# Designing a nanobody against a Bifidobacterium DUF4176 protein

The target is a DUF4176 domain-containing protein from Bifidobacterium. The site considered here combines a loop near its N-terminus with a strand, a second loop and a helix farther along the chain.

Target sequence: MKQSEQNSIKSEDTILPLGSVVKTRRDPGTLLVIIARAPLTVMHGTTGYFDYGAVQFPYGMTDPAKIVFFNRQDVTEMVFMGYINAEELSYERRFDEVTKSTSYPHLHL

Starting binder, a 115-residue nanobody: QLQLVESGGGLVQAGGSMRLSCAASRNIRDIFFGWHRQAPGKQRELVAKIFDGQTAAADSVKGRFTISRDNTKNTVYLQMNSLKVEDTAVYYCAAYPRKKPKRYWGQGTQVTVSS

Predicted structure:
Amino acid sequence: MKQSEQNSIKSEDTILPLGSVVKTRRDPGTLLVIIARAPLTVMHGTTGYFDYGAVQFPYGMTDPAKIVFFNRQDVTEMVFMGYINAEELSYERRFDEVTKSTSYPHLHL
Amino acid sequence: QLQLVESGGGLVQAGGSMRLSCAASRNIRDIFFGWHRQAPGKQRELVAKIFDGQTAAADSVKGRFTISRDNTKNTVYLQMNSLKVEDTAVYYCAAYPRKKPKRYWGQGTQVTVSS
């Protein structure tokens, strides 16, 4: 992805709505349904958060151990955008500020 | 590559209406769009969002602002009615392509609401 530094275009990642269906770089053949945002988990002994927790379409959560965690940077495609309303817009606006204020680290794959 | 050019801003009396346009440099059918605004000394805030037929507006503008799109013109609109002095801000069009979902911004257009 090339970024433009010109005054007419800037890019910025935003958190995606719950229920969005995405593909990720790590497993491009799998459709994932986003069911959590800023979920806490333990990775390498550290409790922290990812941007997303998701389950495999079409099966959903058949096994909690199969929840997939990833970040905005890991998403390669959004196949379906989840429901949006005024509450969702408010949540998206505040997400980065709220998550940066937590004591938990932002985990990365 | 995606370029966005906002237009339609200017000075308007409180209670008035104004329509902003955001022209995209390519087909927009696979793109999510939003309008944001930034008043002096304040953080940029998301005002409205659209993808396909789904839309939403922030509580502060609910019932007054409507986002829409015309795919044949590669253009997204923000219809602003019942304008208030508090709506004074620079308004930015943002686009979030379905593939490689990074957000792109236009240069902004000033809206000034006088009492």

Binding has not been measured, and every structure and outcome here is a computed prediction. Nanobody residues are numbered sequentially, not by an antibody scheme. Each candidate edits the current lead, the best binder so far, and is compared with it.

## CDR2 and CDR3 at the target's strand and loops

Candidate 1. True or false: the F51Y variant binds less tightly than the starting design?

Result: False; it is predicted to bind more tightly. The starting design has no reliable placement on the target, whereas this one docks with CDR2 Tyr51 against target Met81. The edit adds only a hydroxyl, and this packing contact does not explain why that helps. F51Y is carried forward.

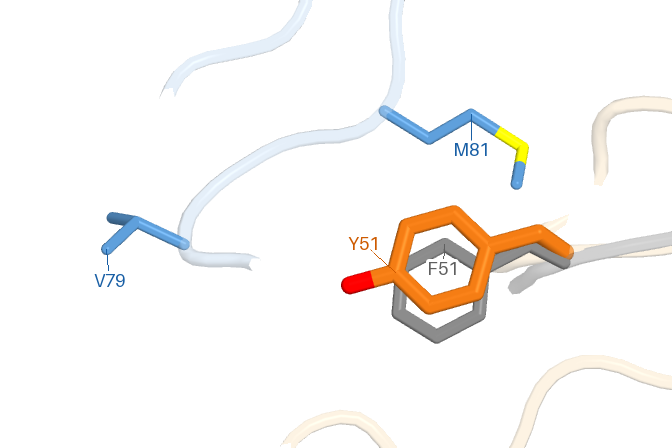
F51Y beside target Val79 and Met81, with the old side chain gray, the new one orange and target residues blue. Throughout, dashed lines are the polar contacts of just the one model drawn; some don't hold up in repeat predictions, and the text doesn't count them.

Candidate 2. Which direction does binding move with K99Y/R103L?

Result: Sharply upward in the prediction, making this the current lead. In CDR3, Tyr99 rests against target Glu77, as the lysine did. Binder Arg103 only grazed target Asp13 and Thr14; Leu103 packs against Thr14 and makes a backbone hydrogen bond to Asp13. Binder Phe32 gains target Thr14 and Leu16, and binder Tyr51 gains target Phe80, although binder Arg98 loses two hydrogen bonds to the strand. Closer seating on the N-terminal loop may explain the gain, but neither edit can be credited alone.

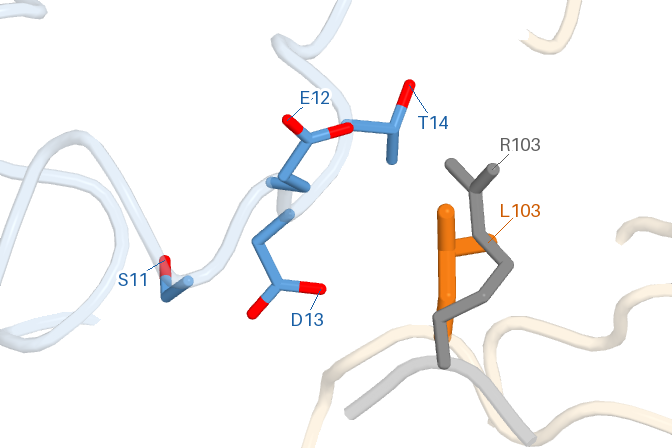
R103L beside target Ser11, Glu12, Asp13 and Thr14.

Candidate 3. How does Q54N compare with the current lead?

Result: It is predicted to fall far short. CDR2 Gln54 hydrogen-bonds to the backbone of target Gly82 and Ile84 and lies against Ile84. With asparagine, no dependable complex emerges. The same amide on a side chain one carbon shorter may not reach this loop.

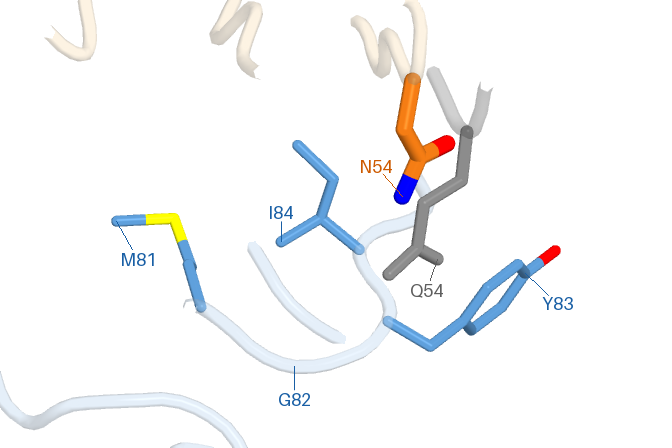
Q54N beside target Met81, Gly82, Tyr83 and Ile84.

Candidate 4. If we make L103K, do we lose affinity?

Result: Yes, predicted affinity falls steeply. Binder Leu103 sits at target Asp13 and Thr14, but the lysine variant cannot be placed with confidence. A nearby aspartate does not guarantee that a positive charge helps; compact, nonpolar packing may matter more here.

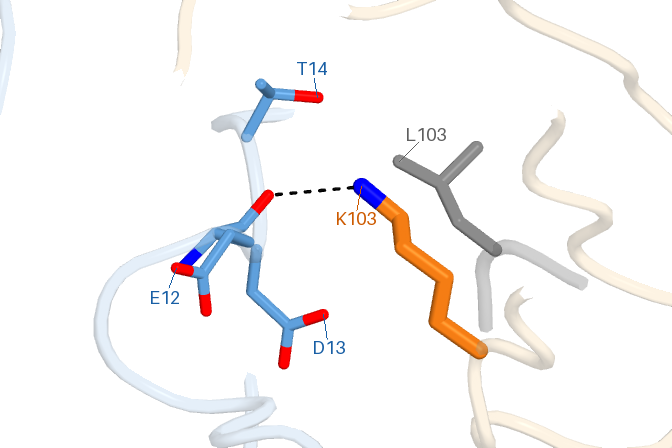
L103K beside target Glu12, Asp13 and Thr14.

## CDR2 around target Met81 and Ile84

Candidate 5. Is A56L a good or bad idea for binding?

Result: A bad idea; modelled binding drops greatly. Binder Ala56 nestles against target Ile84, Asn85 and Leu89, where loop meets helix. Leucine leaves the docking uncertain, probably because this corner has room for little more than a methyl group.

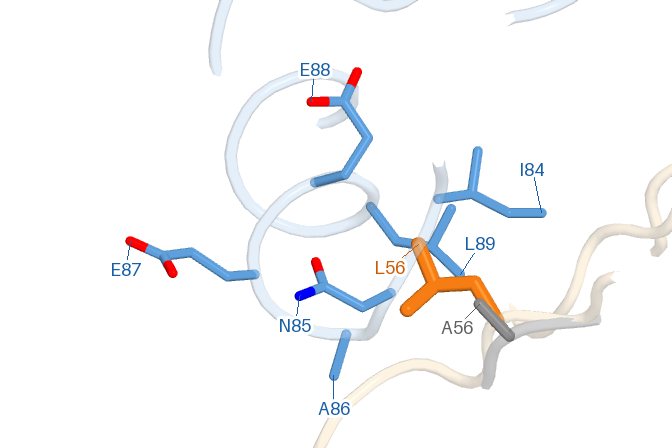
A56L laid onto the earlier design's pose, beside target Ile84 through Leu89.

Candidate 6. True or false: Y51M weakens binding relative to the current lead?

Result: True, predicted binding is much weaker. Binder Tyr51 touches target Phe80 and Met81; methionine keeps Met81 but trades Phe80 for Ile84. Binder Phe32 also loses target Thr14 and Leu16, and binder Lys49 loses target Met81. Binder Arg98 regains its hydrogen bonds to the strand, which apparently cannot make up for the lost packing.

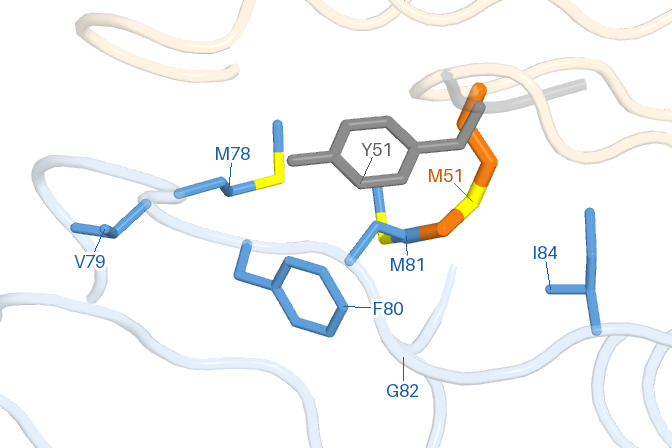
Y51M beside target Met78 through Gly82 and Ile84.

Candidate 7. Which way does binding move with Q54I?

Result: Far downward, as computed. The hydrogen-bonding amide of binder Gln54 is gone, and no convincing pose remains. Isoleucine, like asparagine, is shorter than glutamine, which again suggests a need for reach toward target Gly82 and Ile84.

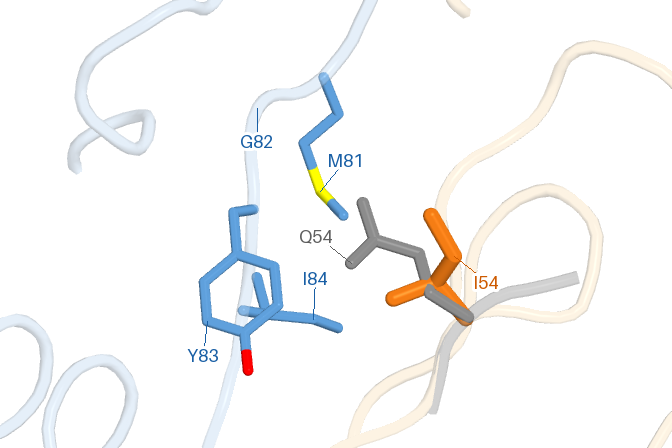
Q54I laid onto the earlier design's pose, beside target Met81 through Ile84.

## CDR3 along the N-terminal loop and the strand

Candidate 8. How does L103Y fare against the current lead?

Result: It is expected to underperform by a wide margin. Tyrosine keeps the backbone hydrogen bond to target Asp13, adds packing there and gains a hydrogen bond to target Thr14. However, binder Phe32 and Tyr96 both lose Thr14, and binder Arg98 loses target Val79. The larger ring may win its own contacts at the expense of the overall fit.

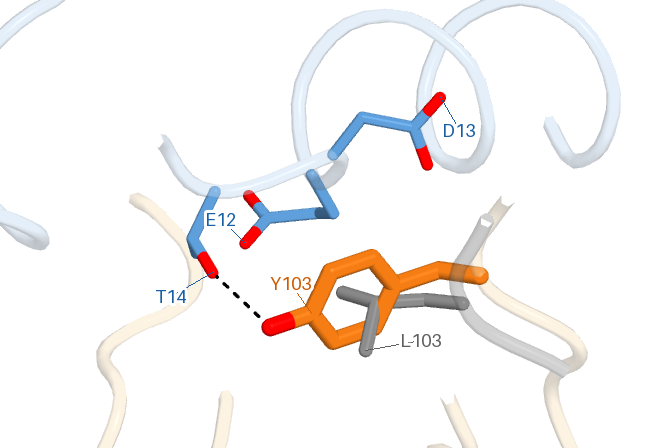
L103Y beside target Glu12, Asp13 and Thr14.

Candidate 9. Does P101L cost us affinity?

Result: Yes, the predicted loss is large. Binder Pro101 lies against target Val75, Thr76 and Glu77, while the leucine variant has no well-defined placement. Proline restricts the backbone, so it may hold CDR3 in a shape that fits the strand.

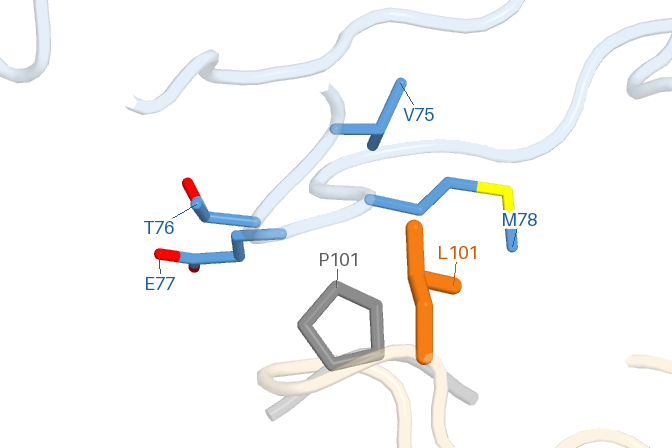
P101L beside target Val75, Thr76, Glu77 and Met78.

Candidate 10. Is P101V/L103R good or bad for binding?

Result: Bad; computed binding drops sharply. The edits replace both the proline at target Val75 to Glu77 and the leucine at target Asp13 and Thr14, and the docking becomes unreliable. This agrees with the single edits at both positions, though the two effects cannot be separated.

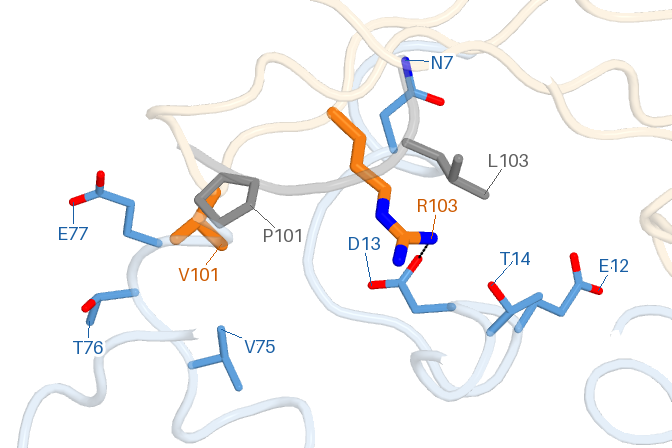
P101V/L103R beside target Glu12 through Thr14 and Val75 through Glu77.

## CDR1 and CDR2 from strand to helix

Candidate 11. True or false: the Y51Q variant binds less tightly than the current lead?

Result: True, far less tightly in the prediction. Glutamine loses target Phe80 and only brushes Met81. The nanobody shifts, and its Phe32 leaves target Thr14 and Leu16. Since phenylalanine and methionine also trail tyrosine, both the ring and the hydroxyl seem to matter.

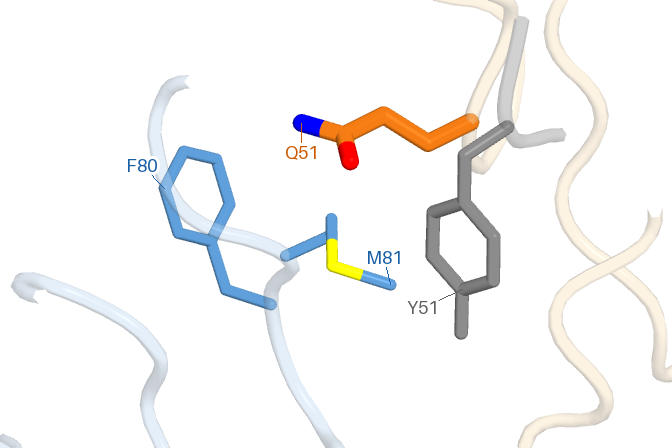
Y51Q beside target Phe80 and Met81, with the old binder laid onto the new pose.

Candidate 12. In which direction does K49M move binding?

Result: Steeply downward, as modelled. CDR2 Lys49 lies along target Met81, Ile84 and Leu89 and forms a salt bridge with target Glu92. Methionine offers a similar long chain without the charge and yields no trustworthy pose, suggesting that the salt bridge is important.

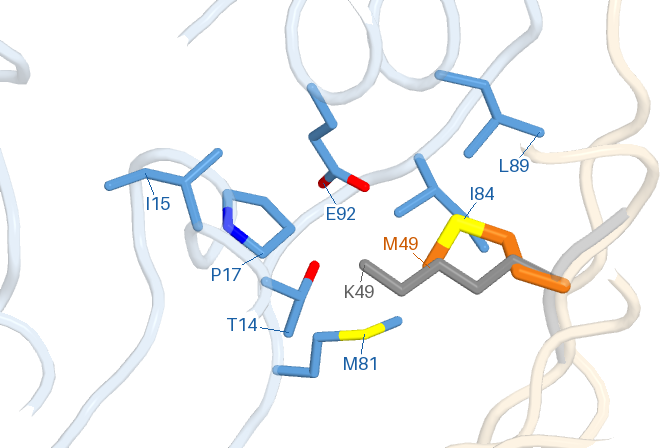
K49M laid onto the earlier design's pose, near target Met81, Ile84, Leu89 and Glu92.

Candidate 13. How does F32S measure up to the current lead?

Result: It is predicted to outperform it, and is carried forward. CDR1 Phe32 touched target Thr14, Leu16, Met78 and Met81; serine keeps only Met81. Meanwhile, binder Glu45 gains packing with target Arg93, and binder Gln54 with target Tyr83. The local contacts do not explain the gain, but removing the ring may let the nanobody settle better elsewhere.

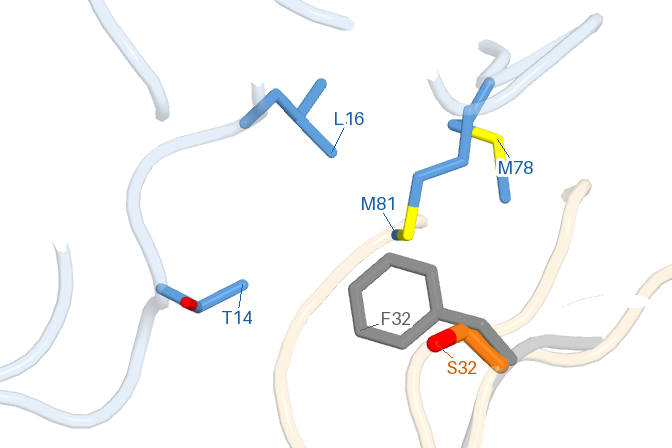
F32S beside target Thr14, Leu16, Met78 and Met81.

Candidate 14. If we make S32R/Y51H, do we lose affinity?

Result: Yes, expected affinity falls greatly. Binder Ser32 and Tyr51 both touch target Met81, and the tyrosine also covers target Met78 and Phe80. The variant finds no secure placement. A bulky charged residue and a smaller, more polar ring may both suit this nonpolar patch poorly, but either could be responsible.

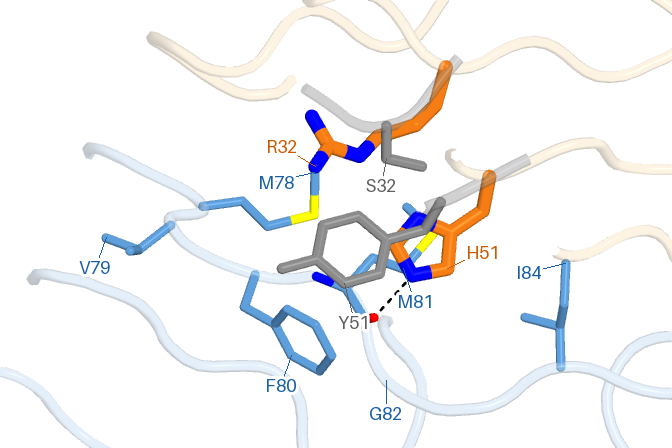
S32R/Y51H beside target Met78 through Gly82 and Ile84.

Candidate 15. Is Q54M/A58V a good or bad idea for binding?

Result: Neither; predicted binding holds about steady, and the current lead stays. Binder Met54 gives up glutamine's hydrogen bonds but lies along target Gly82, Tyr83 and Ile84. Binder Ala58 hardly reached target Leu89, whereas Val58 packs against both Leu89 and Arg93. Methionine's length may serve where shorter side chains fail, or valine may offset a loss.

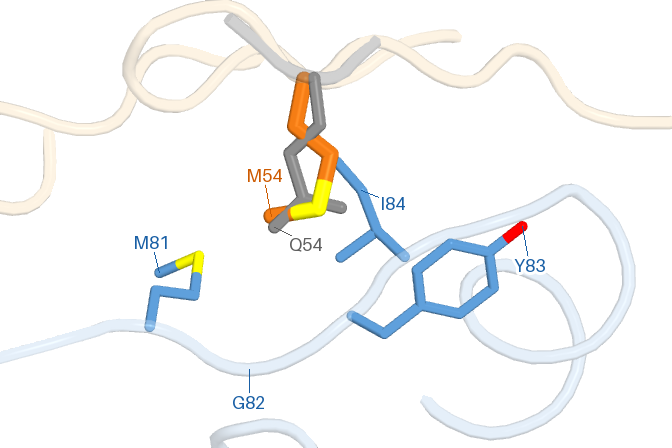
Q54M beside target Met81, Gly82, Tyr83 and Ile84.

Candidate 16. True or false: D30G/K49F loosens binding relative to the current lead?

Result: True, and the predicted drop is large. CDR1 Asp30 only skims target Met78, while binder Lys49 supplies packing and the salt bridge to target Glu92. With both replaced, no credible complex is modelled. Losing the charge is a plausible cause, as with K49M, though glycine's flexibility could contribute.

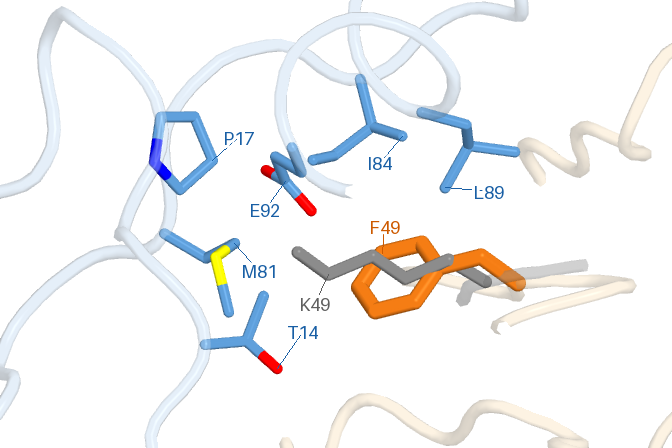
K49F near target Met81, Ile84, Leu89 and Glu92.

## The whole interface

The best design overall is candidate 13, carrying F32S/F51Y/K99Y/R103L. It is predicted to bind far better than the start, and its interface is modelled with confidence.

Final sequence: QLQLVESGGGLVQAGGSMRLSCAASRNIRDISFGWHRQAPGKQRELVAKIYDGQTAAADSVKGRFTISRDNTKNTVYLQMNSLKVEDTAVYYCAAYPRYKPKLYWGQGTQVTVSS

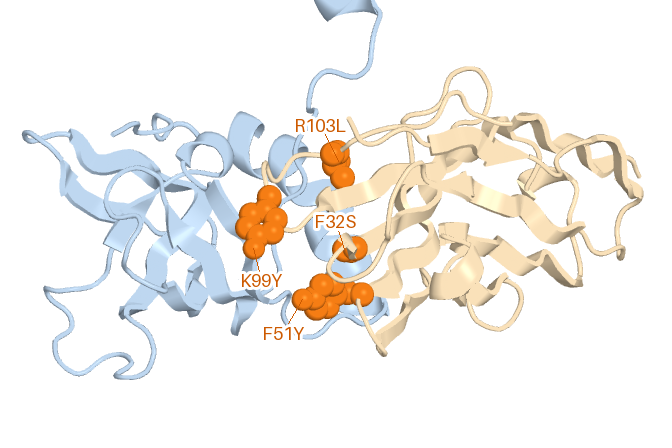
The final complex, with the target pale blue, the binder pale orange and side chains that differ from the start as orange spheres.

## What this target wants from a binder

In CDR2, the predictions favor tyrosine at 51 against target Met78, Phe80 and Met81, and lysine at 49 to cross nonpolar surface and pair with target Glu92. They favor a small alanine at 56 and a long side chain at 54: glutamine, or perhaps methionine, which is tested only alongside A58V. In CDR1, serine at 32 is preferred to phenylalanine.

In CDR3, they favor proline at 101 against target Val75 to Glu77 and leucine at 103 against target Asp13 and Thr14. Binder Tyr96 covers target Thr14, Leu16 and Met78, while binder Arg98 forms a salt bridge with target Glu77 and binder Tyr99 packs against that glutamate. None of those three positions is edited alone, so their preferences are less certain.

The predictions argue against removing the charge at binder position 49, replacing Tyr51 or Pro101, shortening 54, enlarging 56, or putting lysine or tyrosine at 103. They favor side chains that fit the whole interface over those that merely add contacts of their own.